# Mutating a minibinder against a GreA/GreB family elongation factor

The target is a GreA/GreB family elongation factor from Pseudomonadota.

Target sequence: METVAHEIYVSGLDLARLQQLIVNARRDSDMDADYLDRLEAKLERAERVETRAVPPDIVTMNSKVELRDEEVGSVHAYTLVFPENADPANDRISVLAPLGAALLGARVHERIVWRVPTGEKQMRVEKILYQPEAAGDYHL

Starting binder: SKINVKGKTVEEAAEIAIERWIFYGMEFRGLRSIKEFLRENFEISDDEEEIEEIAREMLRIYREFER

A model of the two together, with the target as the first chain:
């Protein structure tokens, strides 16, 4: 399908926080991994919009999403969070994780690919269960 | 519920645990934080030396992955 160029949307509040987060991450660790470069590039080309104008079908910070593992057919829900809120027990994934970086700005039905020590993994965004912007929760 | 890694070798347990660590993007804050993660998320040995060996192997894998 030849259509409008794919755009990635981020609110101005999230953009500022994410940019600072990347600065801190590069200073504080050996996380100069390829996925941080891709996250930074994603933010540089993102459409900056007012929070109320964020499309409801894209993954934003603090969104709860269902991800499908298409090899197994399983579906699980996760919340995309800032790193200090990462929590395996509550299925909260840091935006600085390889998966989290790939997930930010993704649209429903998009395939997400990320690297792990054992190889490459992929999942598909099945749906968004909660997006703060769509719910009117502008201060998360 | 916790993932059971009792009976696995140090290397096997570390591979399982580091994959979960990476998946959620846990922040490295020293060996203590890795050991706390192991105790909170896995059914694992009560032997402190074995827990530390697993944690050190996780750190080794993580550093290689980040390179």
């Amino acid at each position: 399908m030849e259509t409008v160029a794919h755009e990635i949307y981020v609110s101005g509040l999230d953009l500022a926080r994410l940019q600072q987060l990347i600065v801190n991450a590069r200073r504080d660790s050996d996380m100069d991994a390829d996925y941080l470069d891709r996250l930074e590039a994603k933010l540089e080309r993102a459409e900056r919009v007012e929070t109320r104008a964020v499309p409801p079908d894209i993954v934003t910070m603090n969104s709860k999403v269902e991800l499908r593992d298409e090899e197994v057919g399983s579906v699980h829900a996760y919340t995309l969070v800032f790193p200090e809120n990462a929590d395996p027990a509550n299925d909260r994934i840091s935006v600085l994780a390889p998966l989290g970086a790939a997930l930010l700005g993704a649209r429903v039905h998009e395939r997400i690919v990320w690297r792990v020590p054992t190889g490459e993994k992929q999942m598909r965004v099945e749906k968004i269960l909660y997006q703060p912007e769509a719910a009117g929760d502008y201060h998360l | 519920s916790k993932i059971n890694v009792k009976g696995k070798t140090v290397e096997e347990a570390a591979e399982i645990a580091i994959e979960r660590w990476i998946f959620y993007g846990m922040e490295f804050r020293g060996l203590r934080s890795i050991k706390e993660f192991l105790r909170e998320n896995f059914e694992i040995s009560d032997d402190e030396e074995e827990i530390e060996e697993i944690a050190r192997e996780m750190l080794r894998i993580y550093r290689e992955f980040e390179r």

All structures and binding effects here are computed, not measured.

## Tyr24Leu + Gly25Ala + Glu27Val

Claim: this mutant binds better than the starting design, our initial template. Agree or disagree?

Prediction: Disagree; it binds far worse, with no reliable pose. In the template, Tyr24 ends the binder's first helix, lying against target Tyr78, Pro88, Asp91, Arg92 and Ile93 and hydrogen-bonding to Asp91. Leucine may fill that site poorly, though the two neighboring loop mutations could also be responsible.

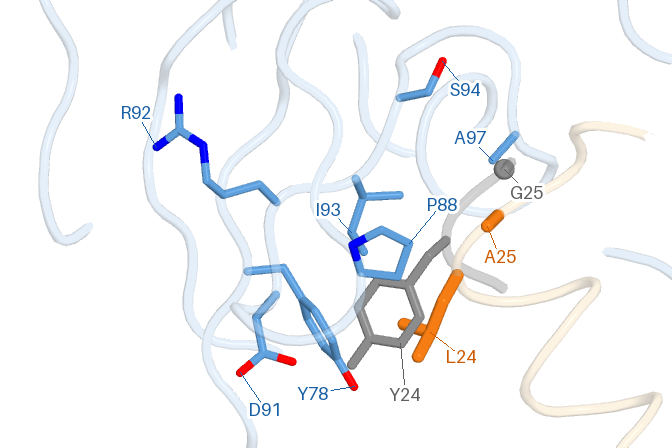
Tyr24Leu + Gly25Ala near target Tyr78, Pro88 and Ile93, with old side chains gray, new ones orange and target residues blue. The close-ups each come from a single predicted structure, whose polar contacts are dashed; some don't hold up in repeat predictions, and the text doesn't count them.

## Tyr24Arg + Tyr62Ile + Phe65His

What are these mutations likely to do to binding?

Prediction: Likely diminish it greatly. The model cannot place this mutant with confidence. Binder Phe65, in the third helix, normally rests on target Pro98, Arg115, Val116 and Pro117, while Tyr62 has no steady contact. Making both positions 24 and 65 more polar plausibly undermines their packing.

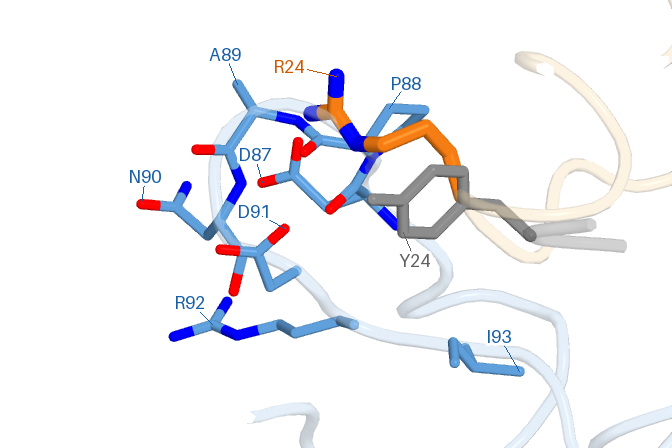
Tyr24Arg, overlaid on the template's pose, near target Pro88, Asp91 and Arg92.

## Phe23Trp + Tyr62Phe

Does this pair strengthen binding to the target?

Prediction: No, binding gets much weaker, and no dependable pose emerges. Binder Phe23, in the first helix, sits among hydrophobic target residues Tyr78, Ile93, Leu99 and Trp114. Tryptophan may be too bulky there.

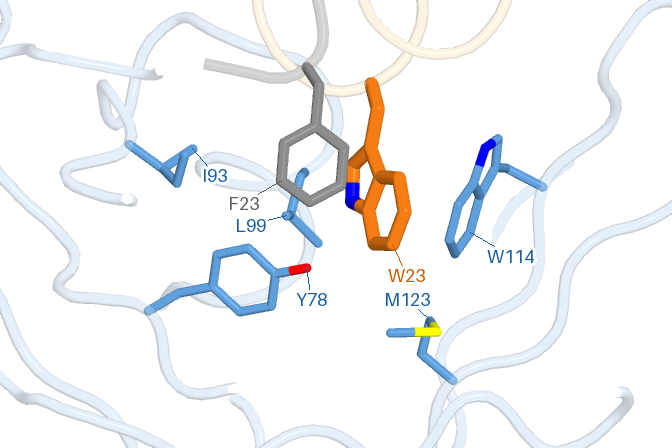
Phe23Trp among target Tyr78, Ile93, Leu99 and Trp114.

## Glu19Trp + Tyr62Ile

Briefly: these mutations and binding?

Prediction: They impair it severely, leaving the pose uncertain. Tryptophan cannot reproduce the hydrogen-bond chemistry of binder Glu19, which reaches target Thr118 from the first helix. Isoleucine at 62 might instead disturb the binder's own fold; the two effects cannot be separated.

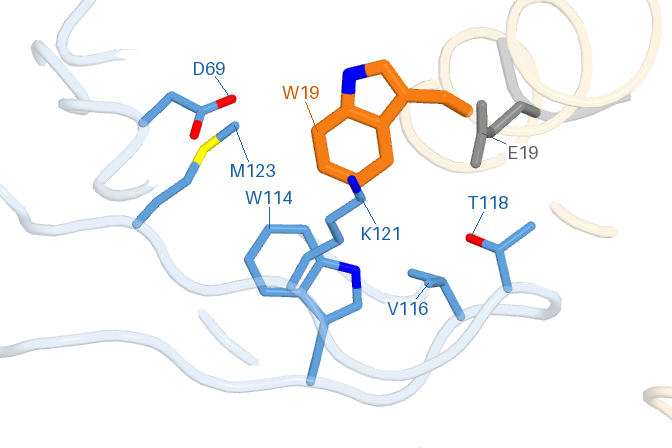
Glu19Trp near target Trp114, Thr118 and Lys121.

## Phe23Met + Tyr62Phe

How does this pair affect the binder's recognition of the target?

Prediction: Recognition looks essentially the same, so the template stays. Met23 keeps target Tyr78, Leu99 and Trp114, trades Ile93 for Met123, and forms a backbone hydrogen bond with Leu99. The pose shifts: binder Glu19 gains a salt bridge to target Lys121, while binder Tyr24 loses target Asp91.

Flexible methionine seems to suit this pocket. Since Tyr62Phe is tolerated here, tryptophan was the likely problem in Phe23Trp + Tyr62Phe.

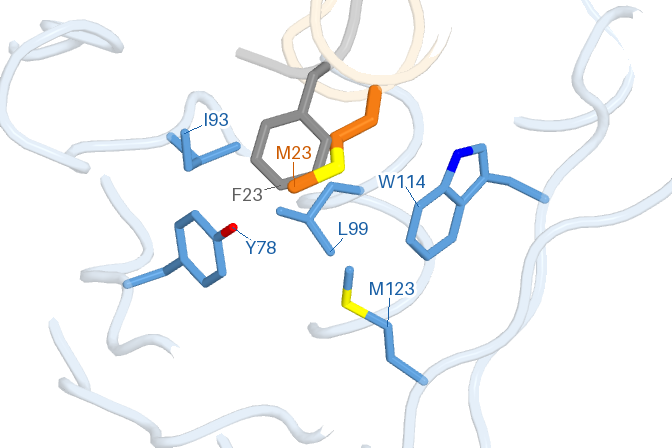
Phe23Met among target Tyr78, Leu99, Trp114 and Met123.

## Met26Leu + Glu27Arg + Glu66Trp

Claim: this mutant binds better than the template. Agree or disagree?

Prediction: Agree, it binds better and becomes the template. Near the binder's C-terminus, Glu66 touched only target Met31; Trp66 also covers Asp32, Tyr35 and Pro98. In the binder's loop, Leu26 retains methionine's contacts with target Ala86 and Pro88, while position 27 loses target Pro83. Tryptophan's broad ring is the likeliest contributor, though it is not tested alone.

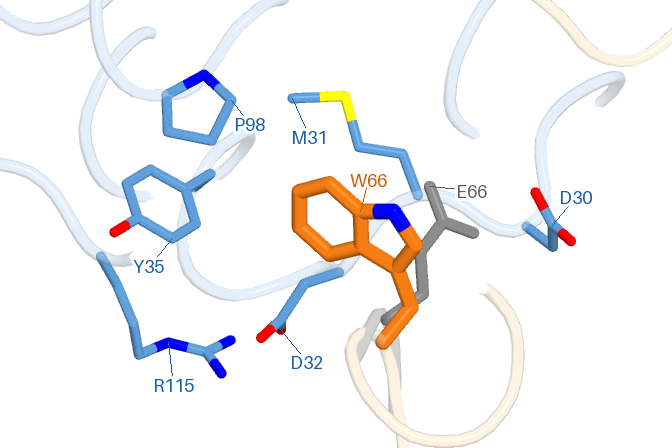
Glu66Trp beside target Met31, Asp32, Tyr35 and Pro98.

## Ile18Val + Tyr24Phe + Asn41Leu

What is this trio likely to do to binding?

Prediction: Likely enhance it, and all three mutations carry forward. Phe24 preserves tyrosine's packing and its backbone hydrogen bond to target Ser94, suggesting that the lost hydroxyl bond to Asp91 is dispensable. In the second helix, Leu41 settles against target Pro88, which asparagine only grazed. Val18, in the first, brushes target Pro117.

Elsewhere, binder Glu19 pairs with target Lys121 and binder Trp66 reaches target Asp30, while binder Phe23 loses target Trp114.

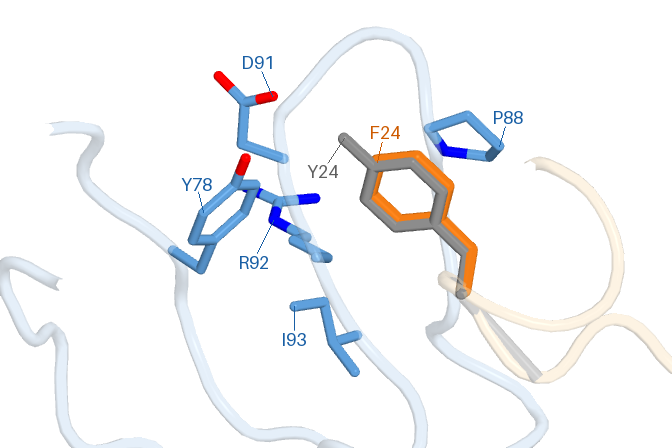
Tyr24Phe against target Tyr78, Pro88, Asp91 and Ile93.

## Glu19Phe + Arg32Glu

Do these mutations strengthen binding?

Prediction: No, binding gets weaker. Phe19 exchanges the salt bridge with target Lys121 for contact with Val116, and binder Phe23 regains target Trp114. Binder position 32, in the second helix, has no steady target contact either way, so any cost of reversing its charge would be indirect.

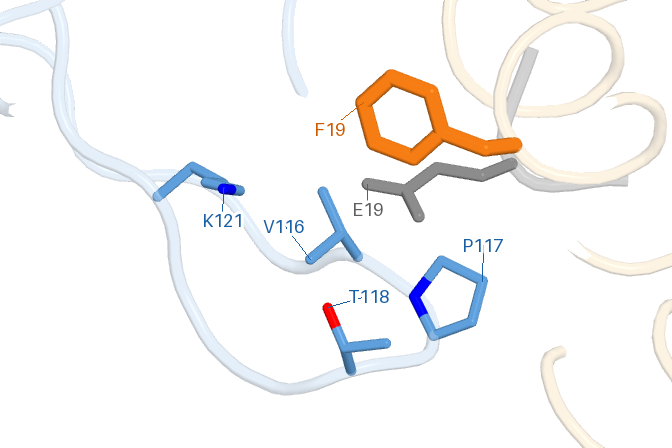
Glu19Phe near target Val116 and Lys121.

## Glu19Phe + Arg20Trp

Briefly: this pair and binding?

Prediction: It improves binding, giving a new template. Phe19 again sacrifices the salt bridge, but now lies against target Trp114, Val116 and Lys121, whose long side chain offers a nonpolar surface. Binder Phe23 also recovers target Trp114. Neither arginine nor tryptophan at binder position 20 steadily touches the target.

The same Glu19Phe thus appears in a loss and a gain, so its companion matters, perhaps by influencing how the ring sits.

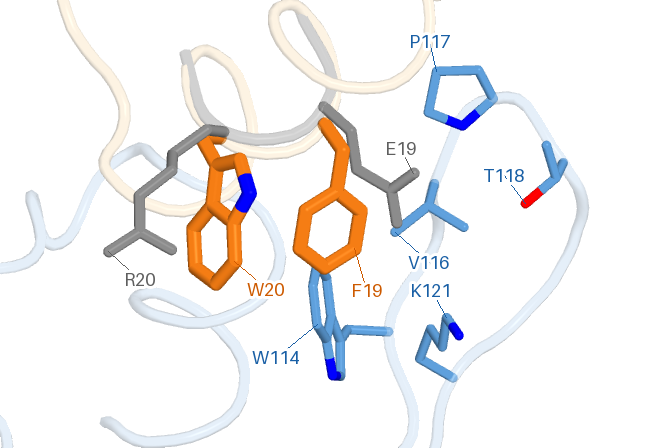
Glu19Phe + Arg20Trp near target Trp114, Val116 and Lys121.

## Ile61Thr + Tyr62Phe + Phe65Leu

How do these third-helix mutations affect recognition?

Prediction: Recognition suffers badly. Thr61 loses isoleucine's contact with target Pro117. Leu65 keeps Pro117 but gives up Pro98, Val116 and Arg115, including the backbone hydrogen bond to Arg115. Position 62 loses only a glancing touch on target Asp30. The smaller side chains at 61 and 65 probably leave this patch underfilled.

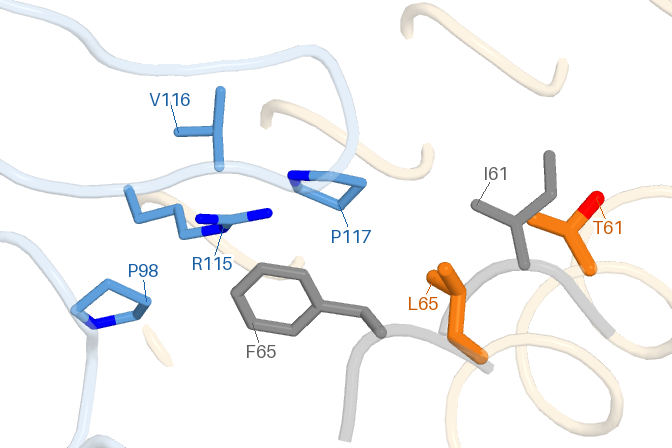
Phe65Leu + Ile61Thr beside target Pro98, Arg115, Val116 and Pro117.

## Phe23Val + Phe24Gln + Leu41Val

Claim: this mutant binds better than the template. Agree or disagree?

Prediction: Disagree; it binds far worse and has no credible pose. Both central rings disappear, replaced by short valine and polar glutamine, while Val41 has less reach toward target Pro88. Lost hydrophobic packing is a reasonable explanation.

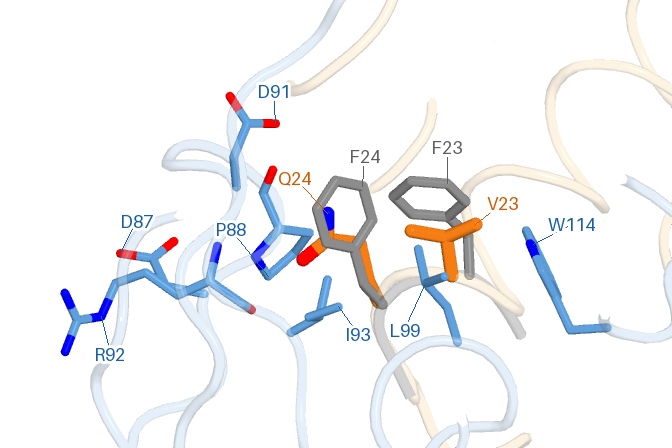
Phe24Gln + Phe23Val near target Pro88, Ile93, Leu99 and Trp114.

## Phe24Tyr + Leu26Phe + Ile61Val

What are these mutations likely to do to binding?

Prediction: Likely diminish it sharply, with no trustworthy pose. Tyrosine fitted position 24 in the starting design, so suspicion falls more on its companions. Phe26 may crowd target Ala86 and Pro88, and Val61 may fall short of target Pro117.

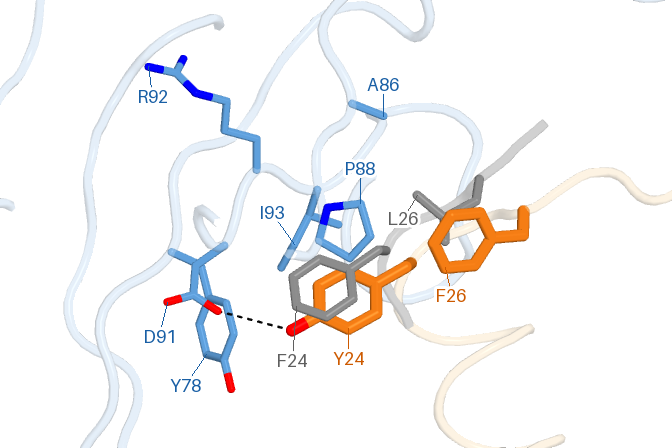
Phe24Tyr + Leu26Phe near target Tyr78, Ala86, Pro88 and Asp91.

## Arg27Leu + Leu41Gln

Does this pair strengthen binding?

Prediction: No, binding gets weaker. Leu27 picks up target Pro83, and Gln41 still touches target Pro88, now joined by binder Phe37. Binder Arg63 even gains a salt bridge to target Asp30. These contacts do not explain the decline, although polar glutamine may suit the proline surface less well than leucine.

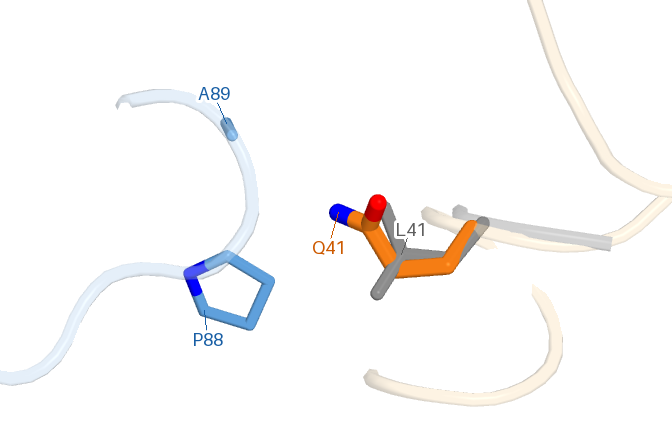
Leu41Gln beside target Pro88 and Ala89.

## Ile22Ala + Phe23His + Leu26Met

Briefly: this trio and binding?

Prediction: It impairs binding heavily, and the pose is unresolved. Binder Ile22, in the first helix, spans target Pro98 and Pro117, which alanine probably cannot do. His23 brings polar atoms to a hydrophobic pocket. Met26, which the starting design accommodated, is less suspect.

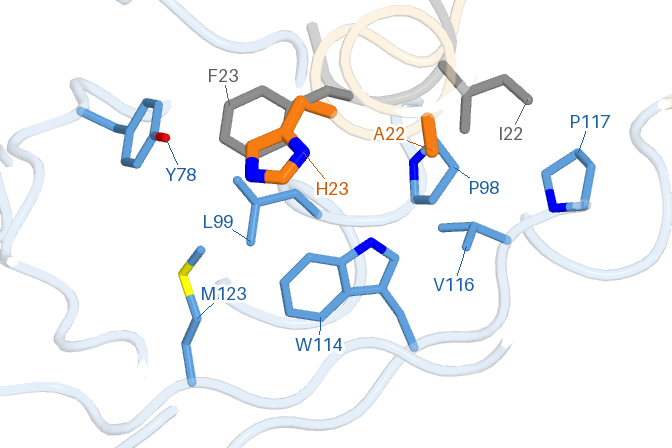
Phe23His + Ile22Ala near target Tyr78, Pro98, Leu99 and Pro117.

## Phe23Tyr + Phe24Leu + Phe65Val

How do these mutations affect recognition?

Prediction: Recognition suffers greatly, with no convincing placement on the target. Tyr23 adds a hydroxyl near target Leu99 and Trp114, while positions 24 and 65 lose broadly packed rings. Any of these could be costly.

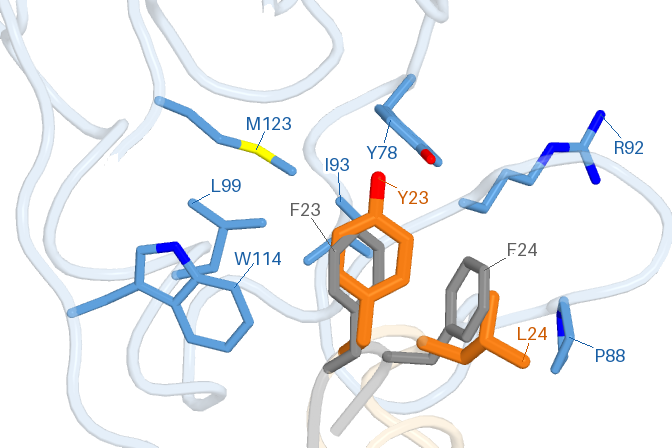
Phe24Leu + Phe23Tyr, overlaid on the template's pose, near target Tyr78, Ile93 and Trp114.

## Phe24Tyr + Arg27Trp + Phe65Tyr

Claim: this mutant binds better than the template. Agree or disagree?

Prediction: Disagree; it binds far worse. Tyr24 restores the hydrogen bond to target Asp91 but loses Arg92, and Trp27 finds target Met31, Tyr35 and Leu96. The pose shifts, with Tyr65 retaining only target Pro117 and binder Ile22 and Ile61 both losing that proline. The new contacts apparently cannot compensate for the disrupted packing.

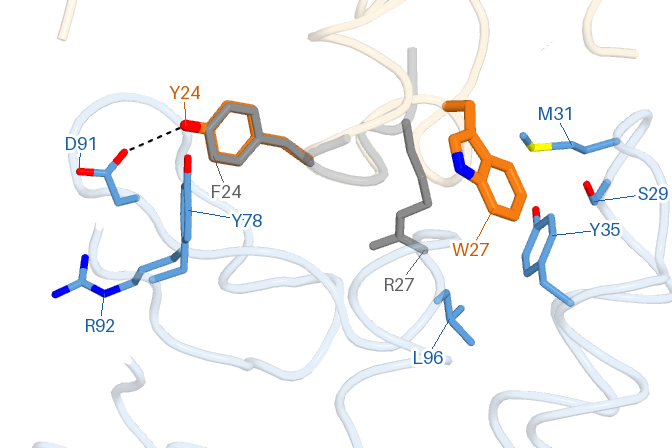
Phe24Tyr + Arg27Trp near target Met31, Tyr35, Asp91 and Leu96.

## The final design and what the target wants

The best design is the template established by Glu19Phe + Arg20Trp, which also carries Ile18Val + Tyr24Phe + Met26Leu + Glu27Arg + Asn41Leu + Glu66Trp. It is predicted to bind far better than the start, with a confidently modelled interface.

Final binder: SKINVKGKTVEEAAEIAVFWWIFFGLRFRGLRSIKEFLRELFEISDDEEEIEEIAREMLRIYREFWR

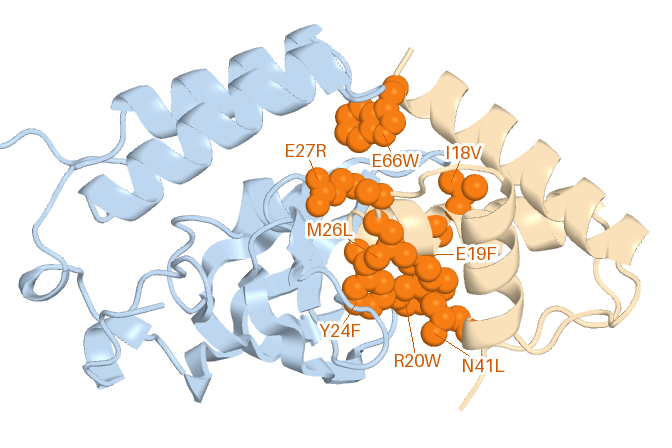
The final complex, with the target pale blue, the binder pale orange and side chains that differ from the start as orange spheres.

The predictions favor a broad hydrophobic face. At its center, binder position 23 suits phenylalanine or methionine against target Tyr78, Leu99 and Trp114. Position 24 suits an aromatic ring beside target Pro88 and Ile93, with phenylalanine in the best design. Binder Ile22, Ile61 and Phe65 together cover the target's Pro98 and Pro117 patch.

Around the edges, the favored designs place Leu26 and Leu41 on target Pro88, and Trp66 over target Met31 and Tyr35. Binder Phe19 against target Trp114 and Val116 is favored when accompanied by Trp20.

The predictions discourage tryptophan at 23, smaller or polar replacements in the central patches, and new contacts that displace existing packing. Because every mutant combines mutations, these preferences are better supported as combinations than as single-residue rules.